Scientist: The target is an ADP-ribose pyrophosphatase from Cytophagales, possibly just one domain of it: MEKQVEVTVSAIIFNSKHEVLLCQSSKWNNQWVIPGGHVEYSEKLEDALKREVLEETGLNVRDISIASLQESIDSDSFHQPRHMLFIDYFCNTDEVDVQLNDEADRFEWVD

The starting binder is a nanobody, numbered sequentially rather than by an antibody scheme: QVQLVESGGGSVQAGGSLRLSCAASGNVSSVNEYGWFRQAPGKEREGVAALFLLSGITYYADSVKGRFTVSLDNAKNTVYLQMNSLKPEDTALYYCAALELIYLSPSYPRTVNYYWGQGTQVTVSA

Co-folded model of the target and the binder:
């Protein structure tokens, strides 16, 4: 089994009032999370962000800028050692109509 | 946990200046954005200015662009809002906020929390 570095992107999406979009999903134990997902092979990071946000929320985003880059290397795990890069972005949307896919059940703009 | 304490509010005549301060304490290394919000009587709270820490990018609401400046003193963990050319419509309770990106686990997605100060009053008389 080939080991690889996994790269994920996620979006802190602001609306015009500078509120943040959170989505609730049974996939994540009903926790309120920001949209995101894995970067695909041969995909640019910002394109992955726009794709994941559009698929999960129906929103188009602009003004994408880096919020956080974190590396996690779990070499102490004997079950599933993982090498992860988490790349989180700030971005803005002018759209108000959120259309969730099957990744989330509910959404909320939080202040 | 992050604690925020605002100061520097007060009364000033139109055209004057004030500098608000926000002292941050606790787990401040986890903060990804500091922001200033305001709420005038009978109105919804609105974002005024923000500083995105990793990129250094700043955000300003259109109503304050060119008049307000947000900055951070890392040594003191203190966020400032310099307010120049103040107008009566800037009268509001001003809040400092800190946004923290939360990593639920290495395999889990991200979430965010905001931490809020108590607010400091700014009153601008004509």

Where do they meet?

Colleague: Mostly on the target's strands. The binder's CDR3 covers the target's Ile12, Val20, Trp28, Ile34, Phe86 and Asp88, while CDR1, CDR2 and the framework gather around the target's His18. Every structure and change in binding here comes from a prediction model, not a measurement. Each variant is compared with the template, the best design so far.

Scientist: What would you anticipate from Tyr103 to Glu with Leu104 to Gln, in CDR3?

Colleague: A decline in predicted binding. Tyr103 hydrogen-bonds to the target's Ser68, Gln70 and Asp88 and lies against its Phe86. Glu keeps only a contact with Gln70, and its charge may sit badly near Asp88. Gln104 lets go of the target's Gln31. New packing by the binder's Pro106 and Tyr108 apparently cannot compensate.

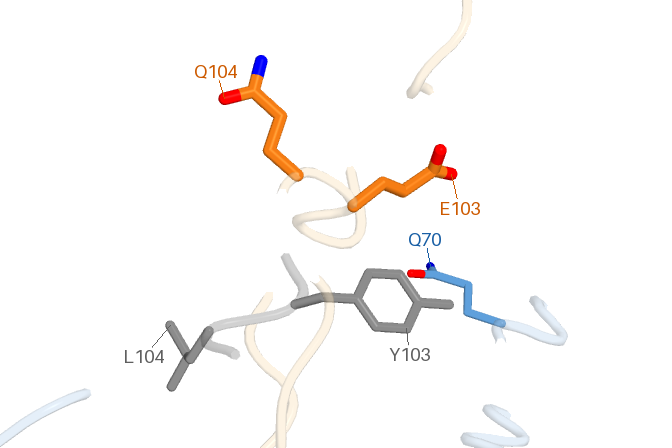
Tyr103 to Glu and Leu104 to Gln near the target's Gln70, with the old binder overlaid on the new pose, old side chains gray, new ones orange and target residues blue. Throughout, dashed lines are the polar contacts of just the one model drawn; only those that persist from model to model count as bonds in the text.

Scientist: With Pro109 to Phe and Arg110 to Phe, would the binder hold more firmly?

Colleague: No, far less firmly in the prediction, which finds no reliable pose. In the template, Pro109 rests on the target's Trp28 and Val33, while Arg110 pairs backbones with the target's Ile34 and forms a salt bridge to its Asp88. Phe cannot supply that charge or proline's rigidity.

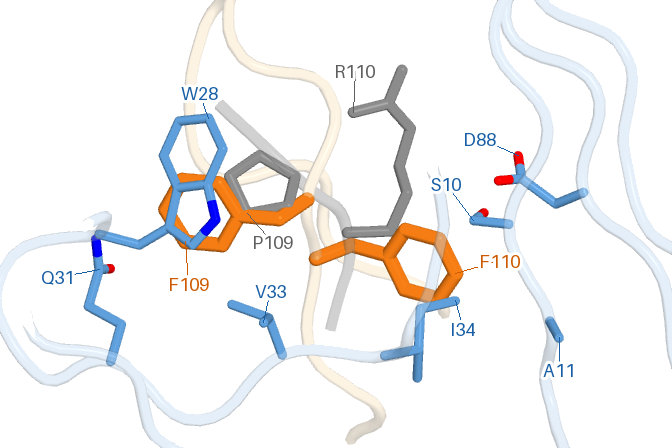
Pro109 to Phe and Arg110 to Phe, overlaid on the template's pose by the target's Trp28, Ile34 and Asp88.

Scientist: Consider Leu101 to Met with Tyr108 to Trp. Does that raise, lower or preserve binding?

Colleague: It lowers predicted binding sharply, leaving the binder's placement uncertain. Leu101 lies against the target's Ile12 and Asp88, and Tyr108 against its Trp28. Both replacements remain hydrophobic, so shape may be the issue: Met is more flexible and Trp bulkier.

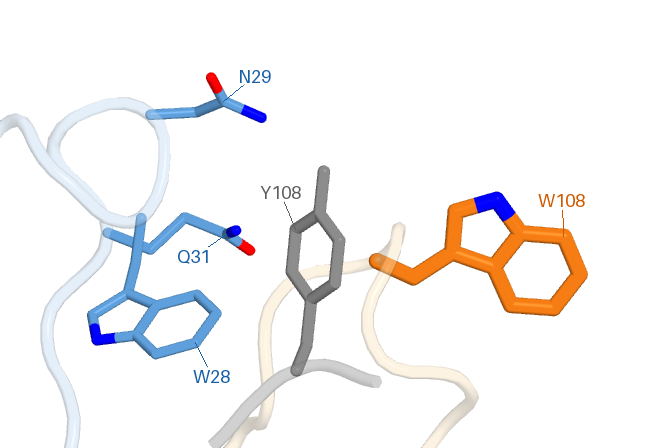
Tyr108 to Trp, overlaid on the template's pose by the target's Trp28, Asn29 and Gln31.

Scientist: Leu99 to Asp with Pro109 to Ala: stronger or weaker?

Colleague: Much weaker, as modelled, with no dependable pose. Leu99 covers the target's Ile12, where a charge would probably be costly to bury. Ala109 also offers less surface than proline to the target's Trp28 and Val33.

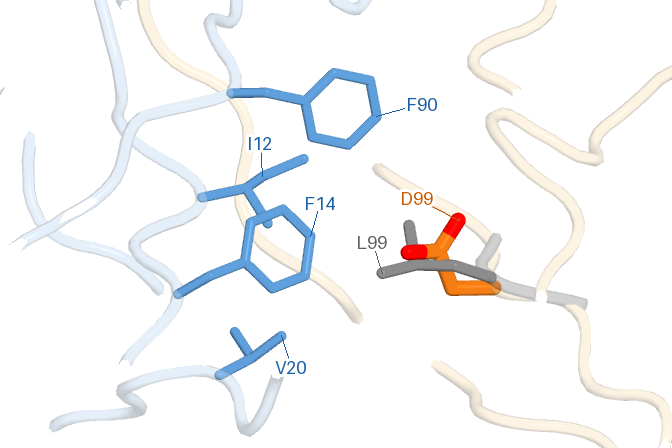
Leu99 to Asp, overlaid on the template's pose by the target's Ile12, Phe14 and Val20.

Scientist: What should we expect from Pro106 to Thr with Tyr108 to His?

Colleague: A steep predicted decline, and the model cannot settle on a pose. Pro106 only grazes the target's Ser72, Met84 and Phe86, but may help shape CDR3. His108 would offer the target's Trp28 a smaller, more polar ring. Either could be responsible.

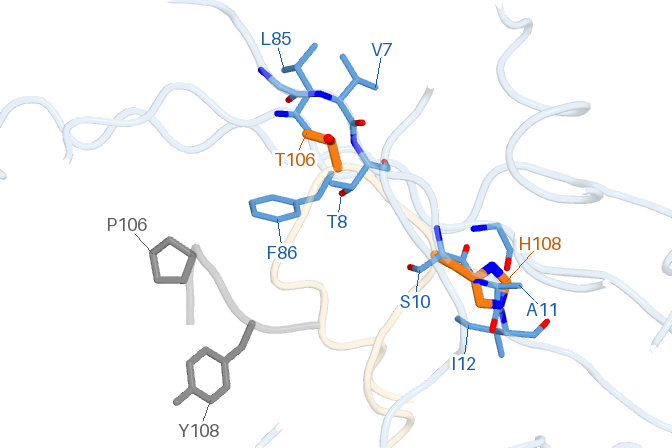
Pro106 to Thr and Tyr108 to His, overlaid on the template's pose by the target's Thr8, Ser10 and Phe86.

Scientist: Would Ser55 to Phe, in CDR2, together with Pro109 to Phe tighten the hold?

Colleague: No, the predicted hold is far looser, without a trustworthy pose. Ser55 just brushes the target's Ser65 and Ile66. Every variant replacing Pro109 has fallen steeply, which suggests its fit against the target's Trp28 matters, although it never changes alone.

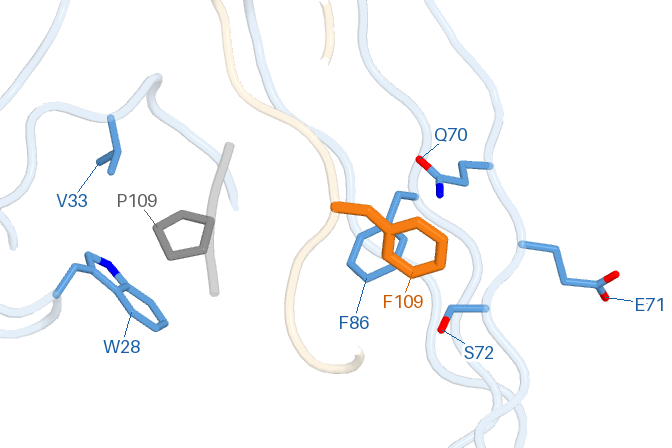
Pro109 to Phe, overlaid on the template's pose by the target's Trp28, Val33 and Phe86.

Scientist: Take Leu54 to Asp with Ile57 to Leu, both in CDR2. Does binding rise, fall or hold?

Colleague: It is predicted to fall a long way, with no clear docking arrangement. Leu54 sits on the target's Ile66 and Ala67, a nonpolar contact that Asp would probably serve poorly. Ile57 has only a marginal contact with the target's Ser65.

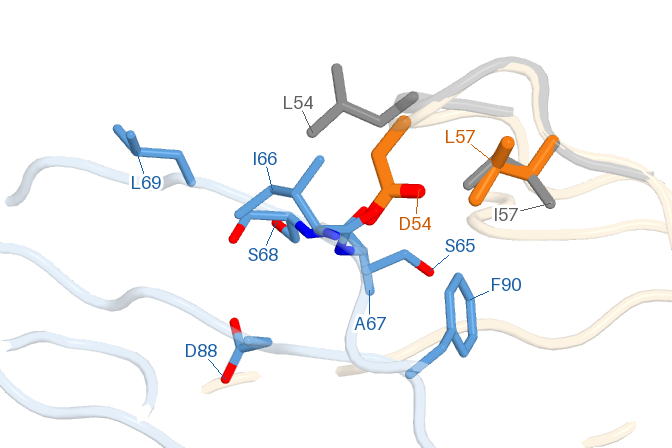
Leu54 to Asp and Ile57 to Leu, overlaid on the template's pose by the target's Ser65, Ile66 and Ala67.

Scientist: Stronger or weaker for Leu99 to Tyr with Tyr103 to Leu?

Colleague: Far weaker in the prediction, and the pose is unresolved. Leu103 has no hydroxyl to offer the target's Ser68, Gln70 and Asp88, while Tyr99 may be too large for leucine's place against the target's Ile12.

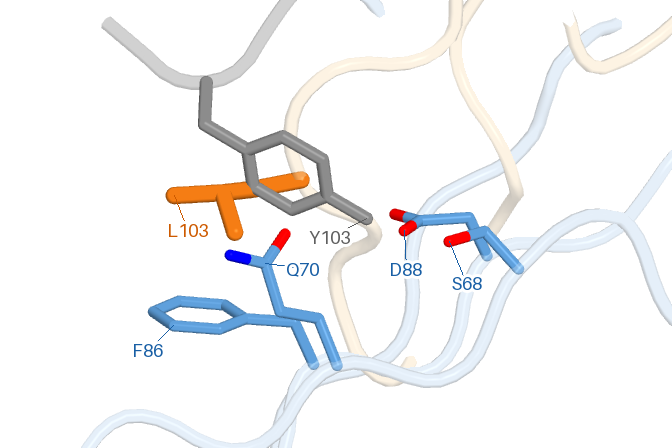
Tyr103 to Leu, overlaid on the template's pose by the target's Ser68, Gln70, Phe86 and Asp88.

Scientist: What do you anticipate for Leu101 to Phe with Tyr103 to Glu?

Colleague: A large predicted decline, with no credible pose. Both original residues touch the target's Asp88. Glu103 still allowed a pose when paired with Gln104, so crowding by Phe101 near the target's Ile12 may add to the damage.

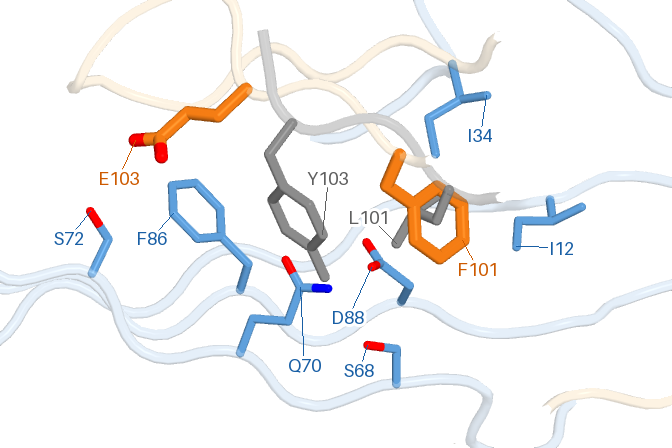
Leu101 to Phe and Tyr103 to Glu, with the target's Ile12, Gln70, Phe86 and Asp88.

Scientist: Would the binder grip more firmly with Leu54 to Gly and Tyr103 to Arg?

Colleague: No, much less firmly by the model, which cannot place it reliably. Gly54 has no side chain to lay on the target's Ile66 and Ala67. Arg103 could in principle pair with the target's Asp88, but the binder's Arg110 already does, and tyrosine's ring is gone.

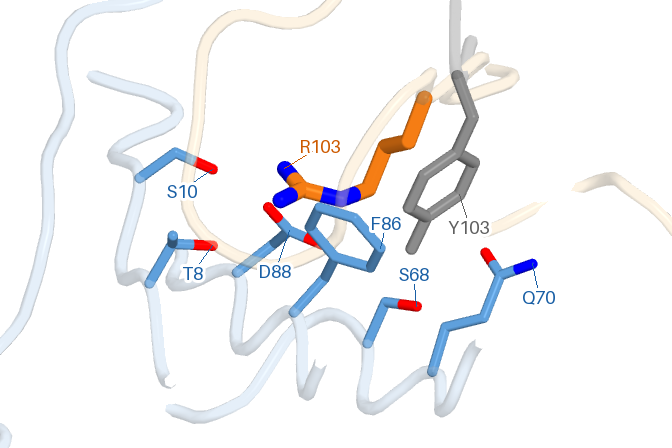
Tyr103 to Arg, overlaid on the template's pose by the target's Gln70, Phe86 and Asp88.

Scientist: Consider Phe52 to Asn, in CDR2, with Tyr108 to Phe. What happens to binding?

Colleague: Predicted binding rises, and this becomes the template. Phe52 lay against the target's Phe14, His18 and Phe90. Asn keeps the Phe90 contact and hydrogen-bonds to the target's Ser65 and Ile66 backbone. Phe108 retains the target's Trp28 and adds its Thr8, Gly36 and Gly37, perhaps fitting better without the hydroxyl. The binder's Tyr114 also gains a hydrogen bond to the target's His18 backbone. Neither substitution can take sole credit.

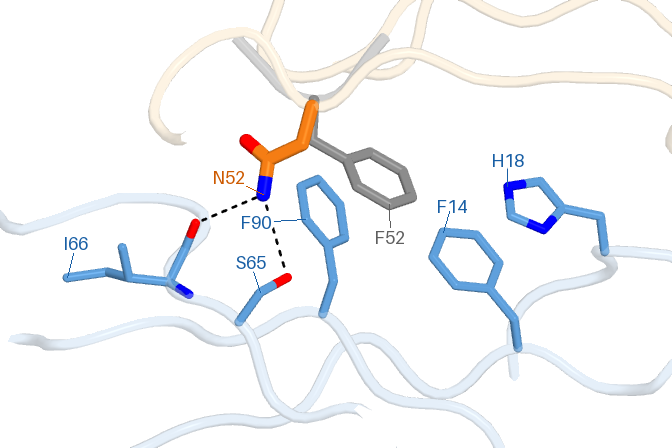
Phe52 to Asn, with the target's Phe14, His18, Ser65, Ile66 and Phe90.

Scientist: Is Leu101 to Val with Arg110 to Trp stronger or weaker?

Colleague: Much weaker, as computed, with no convincing pose. Trp110 cannot form the salt bridge to the target's Asp88, and the shorter Val101 may not reach its Ile12. With Met, Phe and Val all appearing in poorer variants, leucine's particular shape may matter.

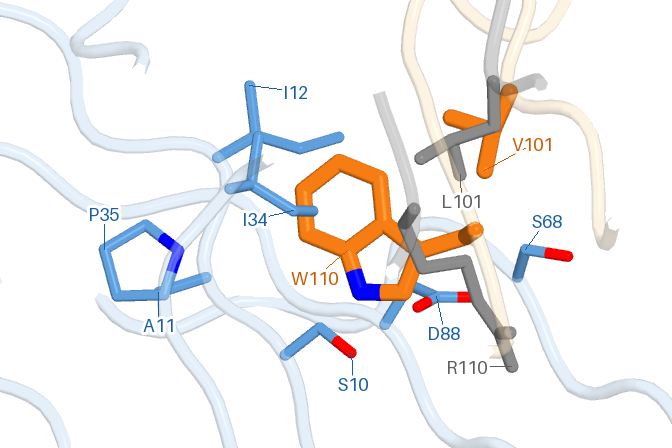
Leu101 to Val and Arg110 to Trp, overlaid on the template's pose by the target's Ile12, Ile34 and Asp88.

Scientist: What would Leu104 to Ser with Val112 to Glu bring?

Colleague: A severe predicted decline that leaves the pose in doubt. Val112 nestles against the target's Ile12 and Val20, a hydrophobic patch unlikely to welcome a carboxylate. Ser104 also has less surface for the target's Gln31.

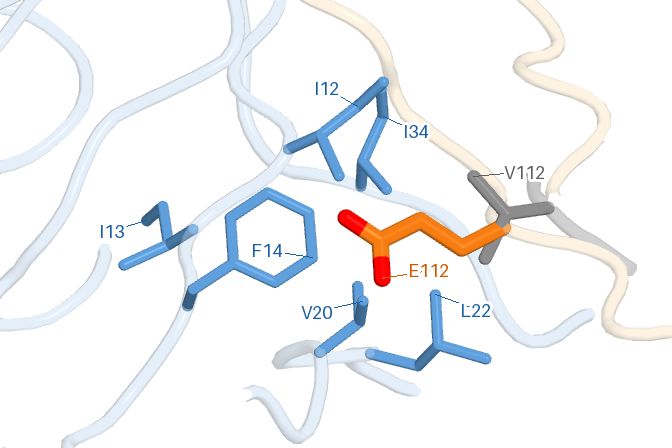
Val112 to Glu, overlaid on the template's pose by the target's Ile12, Val20 and Leu22.

Scientist: Would Glu33 to Val, in CDR1, with Leu54 to Val give a firmer hold?

Colleague: No, a far weaker one is predicted, and no pose stands out. Val33 in the binder cannot make glutamate's hydrogen bond to the target's His18. Val54 stays nonpolar but, like Gly and Asp, may fail to cover the target's Ile66 and Ala67.

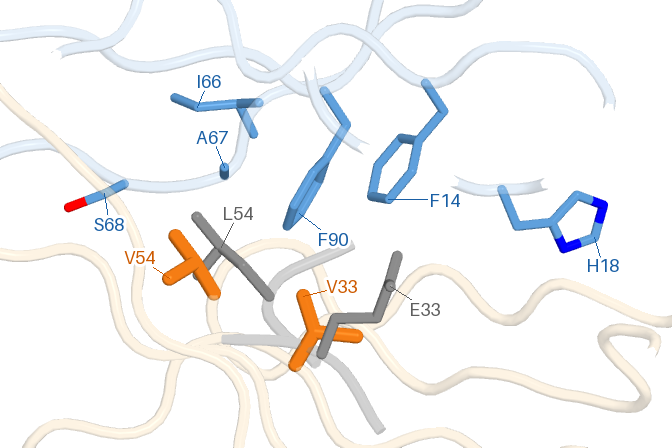
Glu33 to Val and Leu54 to Val, with the target's His18, Ile66, Ala67 and Phe90.

Scientist: Take Ile57 to Thr with Ser107 to Gly. Is binding raised, lowered or preserved?

Colleague: Raised greatly in the prediction, so both substitutions join the template. The contacts do not explain it. Position 57 still skims the target's Ser65. Position 107 stays lightly against the target's Trp28 and Phe86, trading its Arg82 for Ser77 and Phe78, and the binder's Phe108 actually loses its packing on Trp28. Glycine might ease a turn in CDR3, but that is conjecture.

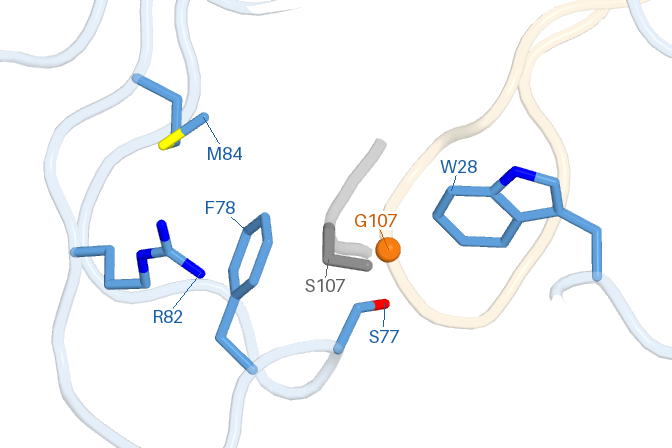
Ser107 to Gly, with the target's Trp28, Ser77, Phe78 and Arg82.

Scientist: Thr57 to Ser with Thr111 to Ile: stronger or weaker?

Colleague: Far weaker, as modelled, and the binder adopts a different pose. Thr111 hydrogen-bonds to the target's Trp32 backbone, and Ile has no hydroxyl for the job. Neither new residue keeps a consistent target contact. The lost bond seems the likelier cause, since Thr57 hardly touches the target.

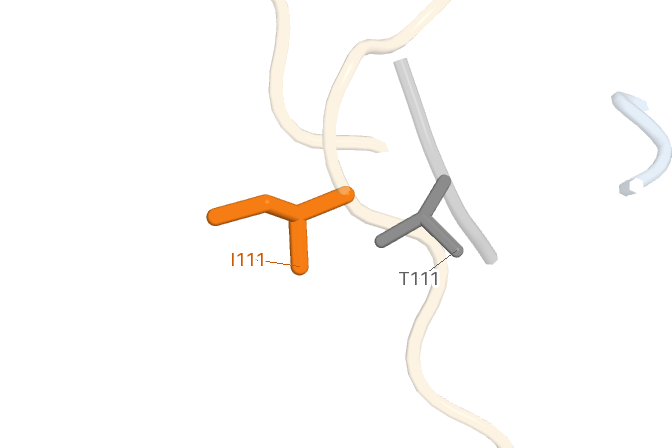
Thr111 to Ile, with the old binder overlaid on the new pose and no target residue close enough to draw.

Scientist: What outcome do you expect from Tyr103 to Leu with Pro106 to Tyr?

Colleague: A large decline in predicted binding. In this template Tyr103 hydrogen-bonds to the target's Ser68 and lies against its Gln70, whereas Leu packs only on its Phe86. Tyr106 reaches the target's Asp74, which proline did not. Farther away, the binder's Glu33 and Tyr114 lose contacts with the target's His18, and Val112 loses the target's Val20, suggesting that the disturbance spreads.

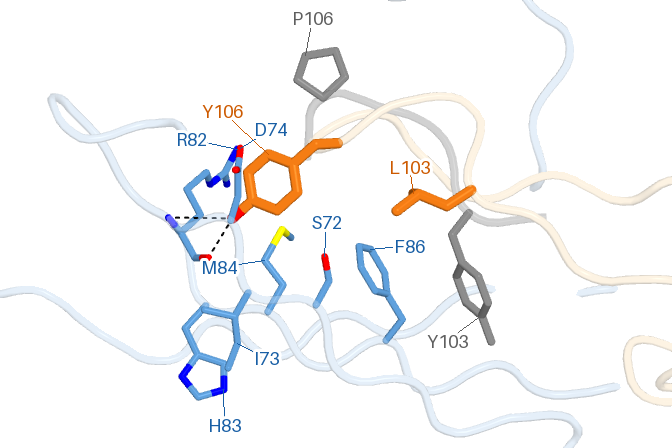
Tyr103 to Leu and Pro106 to Tyr, with the old binder overlaid on the new pose by the target's Asp74, Met84 and Phe86.

Scientist: With Ser105 to Pro and Tyr114 to Arg, would the binder hold more firmly?

Colleague: Yes, the model expects a firmer hold, and both carry forward. Arg114 keeps tyrosine's hydrogen bond to the target's His18 backbone and its contact with the target's Asp111, where a positive charge plausibly helps. Pro105 gives up serine's faint contacts but may stiffen CDR3. Both explanations are tentative, since packing is lost between position 114 and the target's Val20, and between Pro109 and the target's Val33.

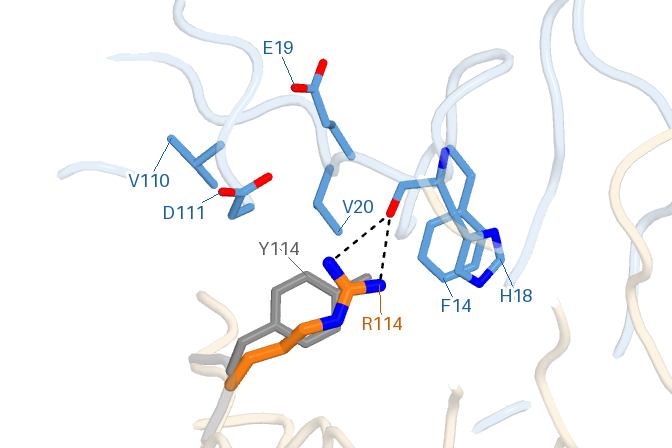
Tyr114 to Arg, with the target's His18, Glu19, Val20 and Asp111.

Scientist: Consider Tyr103 to Ser with Arg114 to Lys. Does binding go up, go down or stay level?

Colleague: Predicted binding drops sharply, and the pose becomes uncertain. Ser keeps a hydroxyl but probably cannot reach the target's Asp88 or cover its Gln70 and Phe86 as Tyr103 does. Lys114 keeps the charge but may not reproduce arginine's bond to the target's His18 backbone. Their effects cannot be separated.

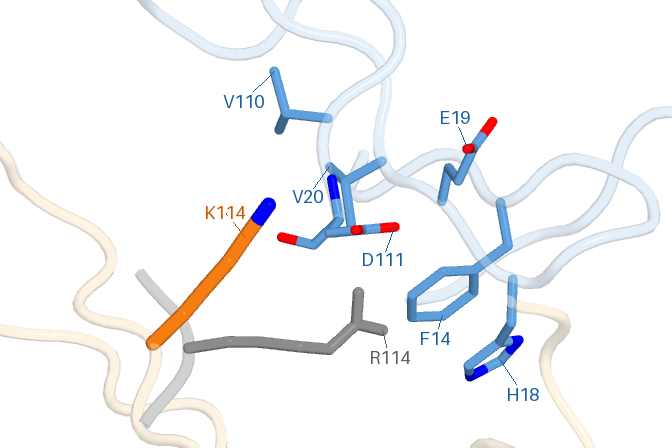
Arg114 to Lys, overlaid on the template's pose by the target's His18, Glu19 and Asp111.

Scientist: Which design comes out best overall?

Colleague: The one carrying Phe52 to Asn, Ile57 to Thr, Ser105 to Pro, Ser107 to Gly, Tyr108 to Phe and Tyr114 to Arg. It is predicted to bind far better than the start, with a confidently modelled interface: QVQLVESGGGSVQAGGSLRLSCAASGNVSSVNEYGWFRQAPGKEREGVAALNLLSGTTYYADSVKGRFTVSLDNAKNTVYLQMNSLKPEDTALYYCAALELIYLPPGFPRTVNRYWGQGTQVTVSA

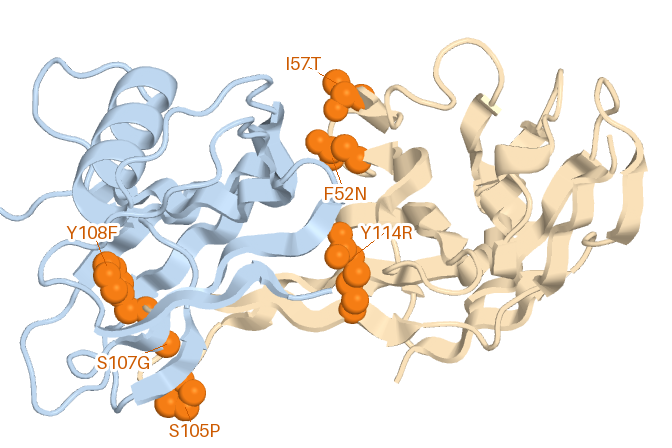
The final complex, with the target pale blue, the binder pale orange and the side chains that differ from the start as orange spheres.

Scientist: So what does this target want from a binder?

Colleague: The substitutions all came in pairs, so individual preferences are inferred. In CDR3, the predictions favor Tyr103 and Arg110, which both pack against the target's Phe86 and engage its Asp88, by a hydrogen bond and a salt bridge respectively. They favor aliphatic Leu99, Leu101 and Val112 over the target's Ile12, Phe108 and Pro109 against its Trp28, and the hydroxyl of Thr111 for its Trp32 backbone.

Elsewhere, they favor Glu33 and Arg114 hydrogen-bonding to the target's His18, Asn52 bonding to its Ser65 and Ile66, and Leu54 covering its Ile66 and Ala67. At the margins, Thr57, Pro105 and Gly107 accompany predicted gains despite making little contact.

The predictions argue against putting acidic residues on the hydrophobic patches, resizing the leucines at 54, 99 and 101, and replacing Tyr103, Pro109 or Arg110.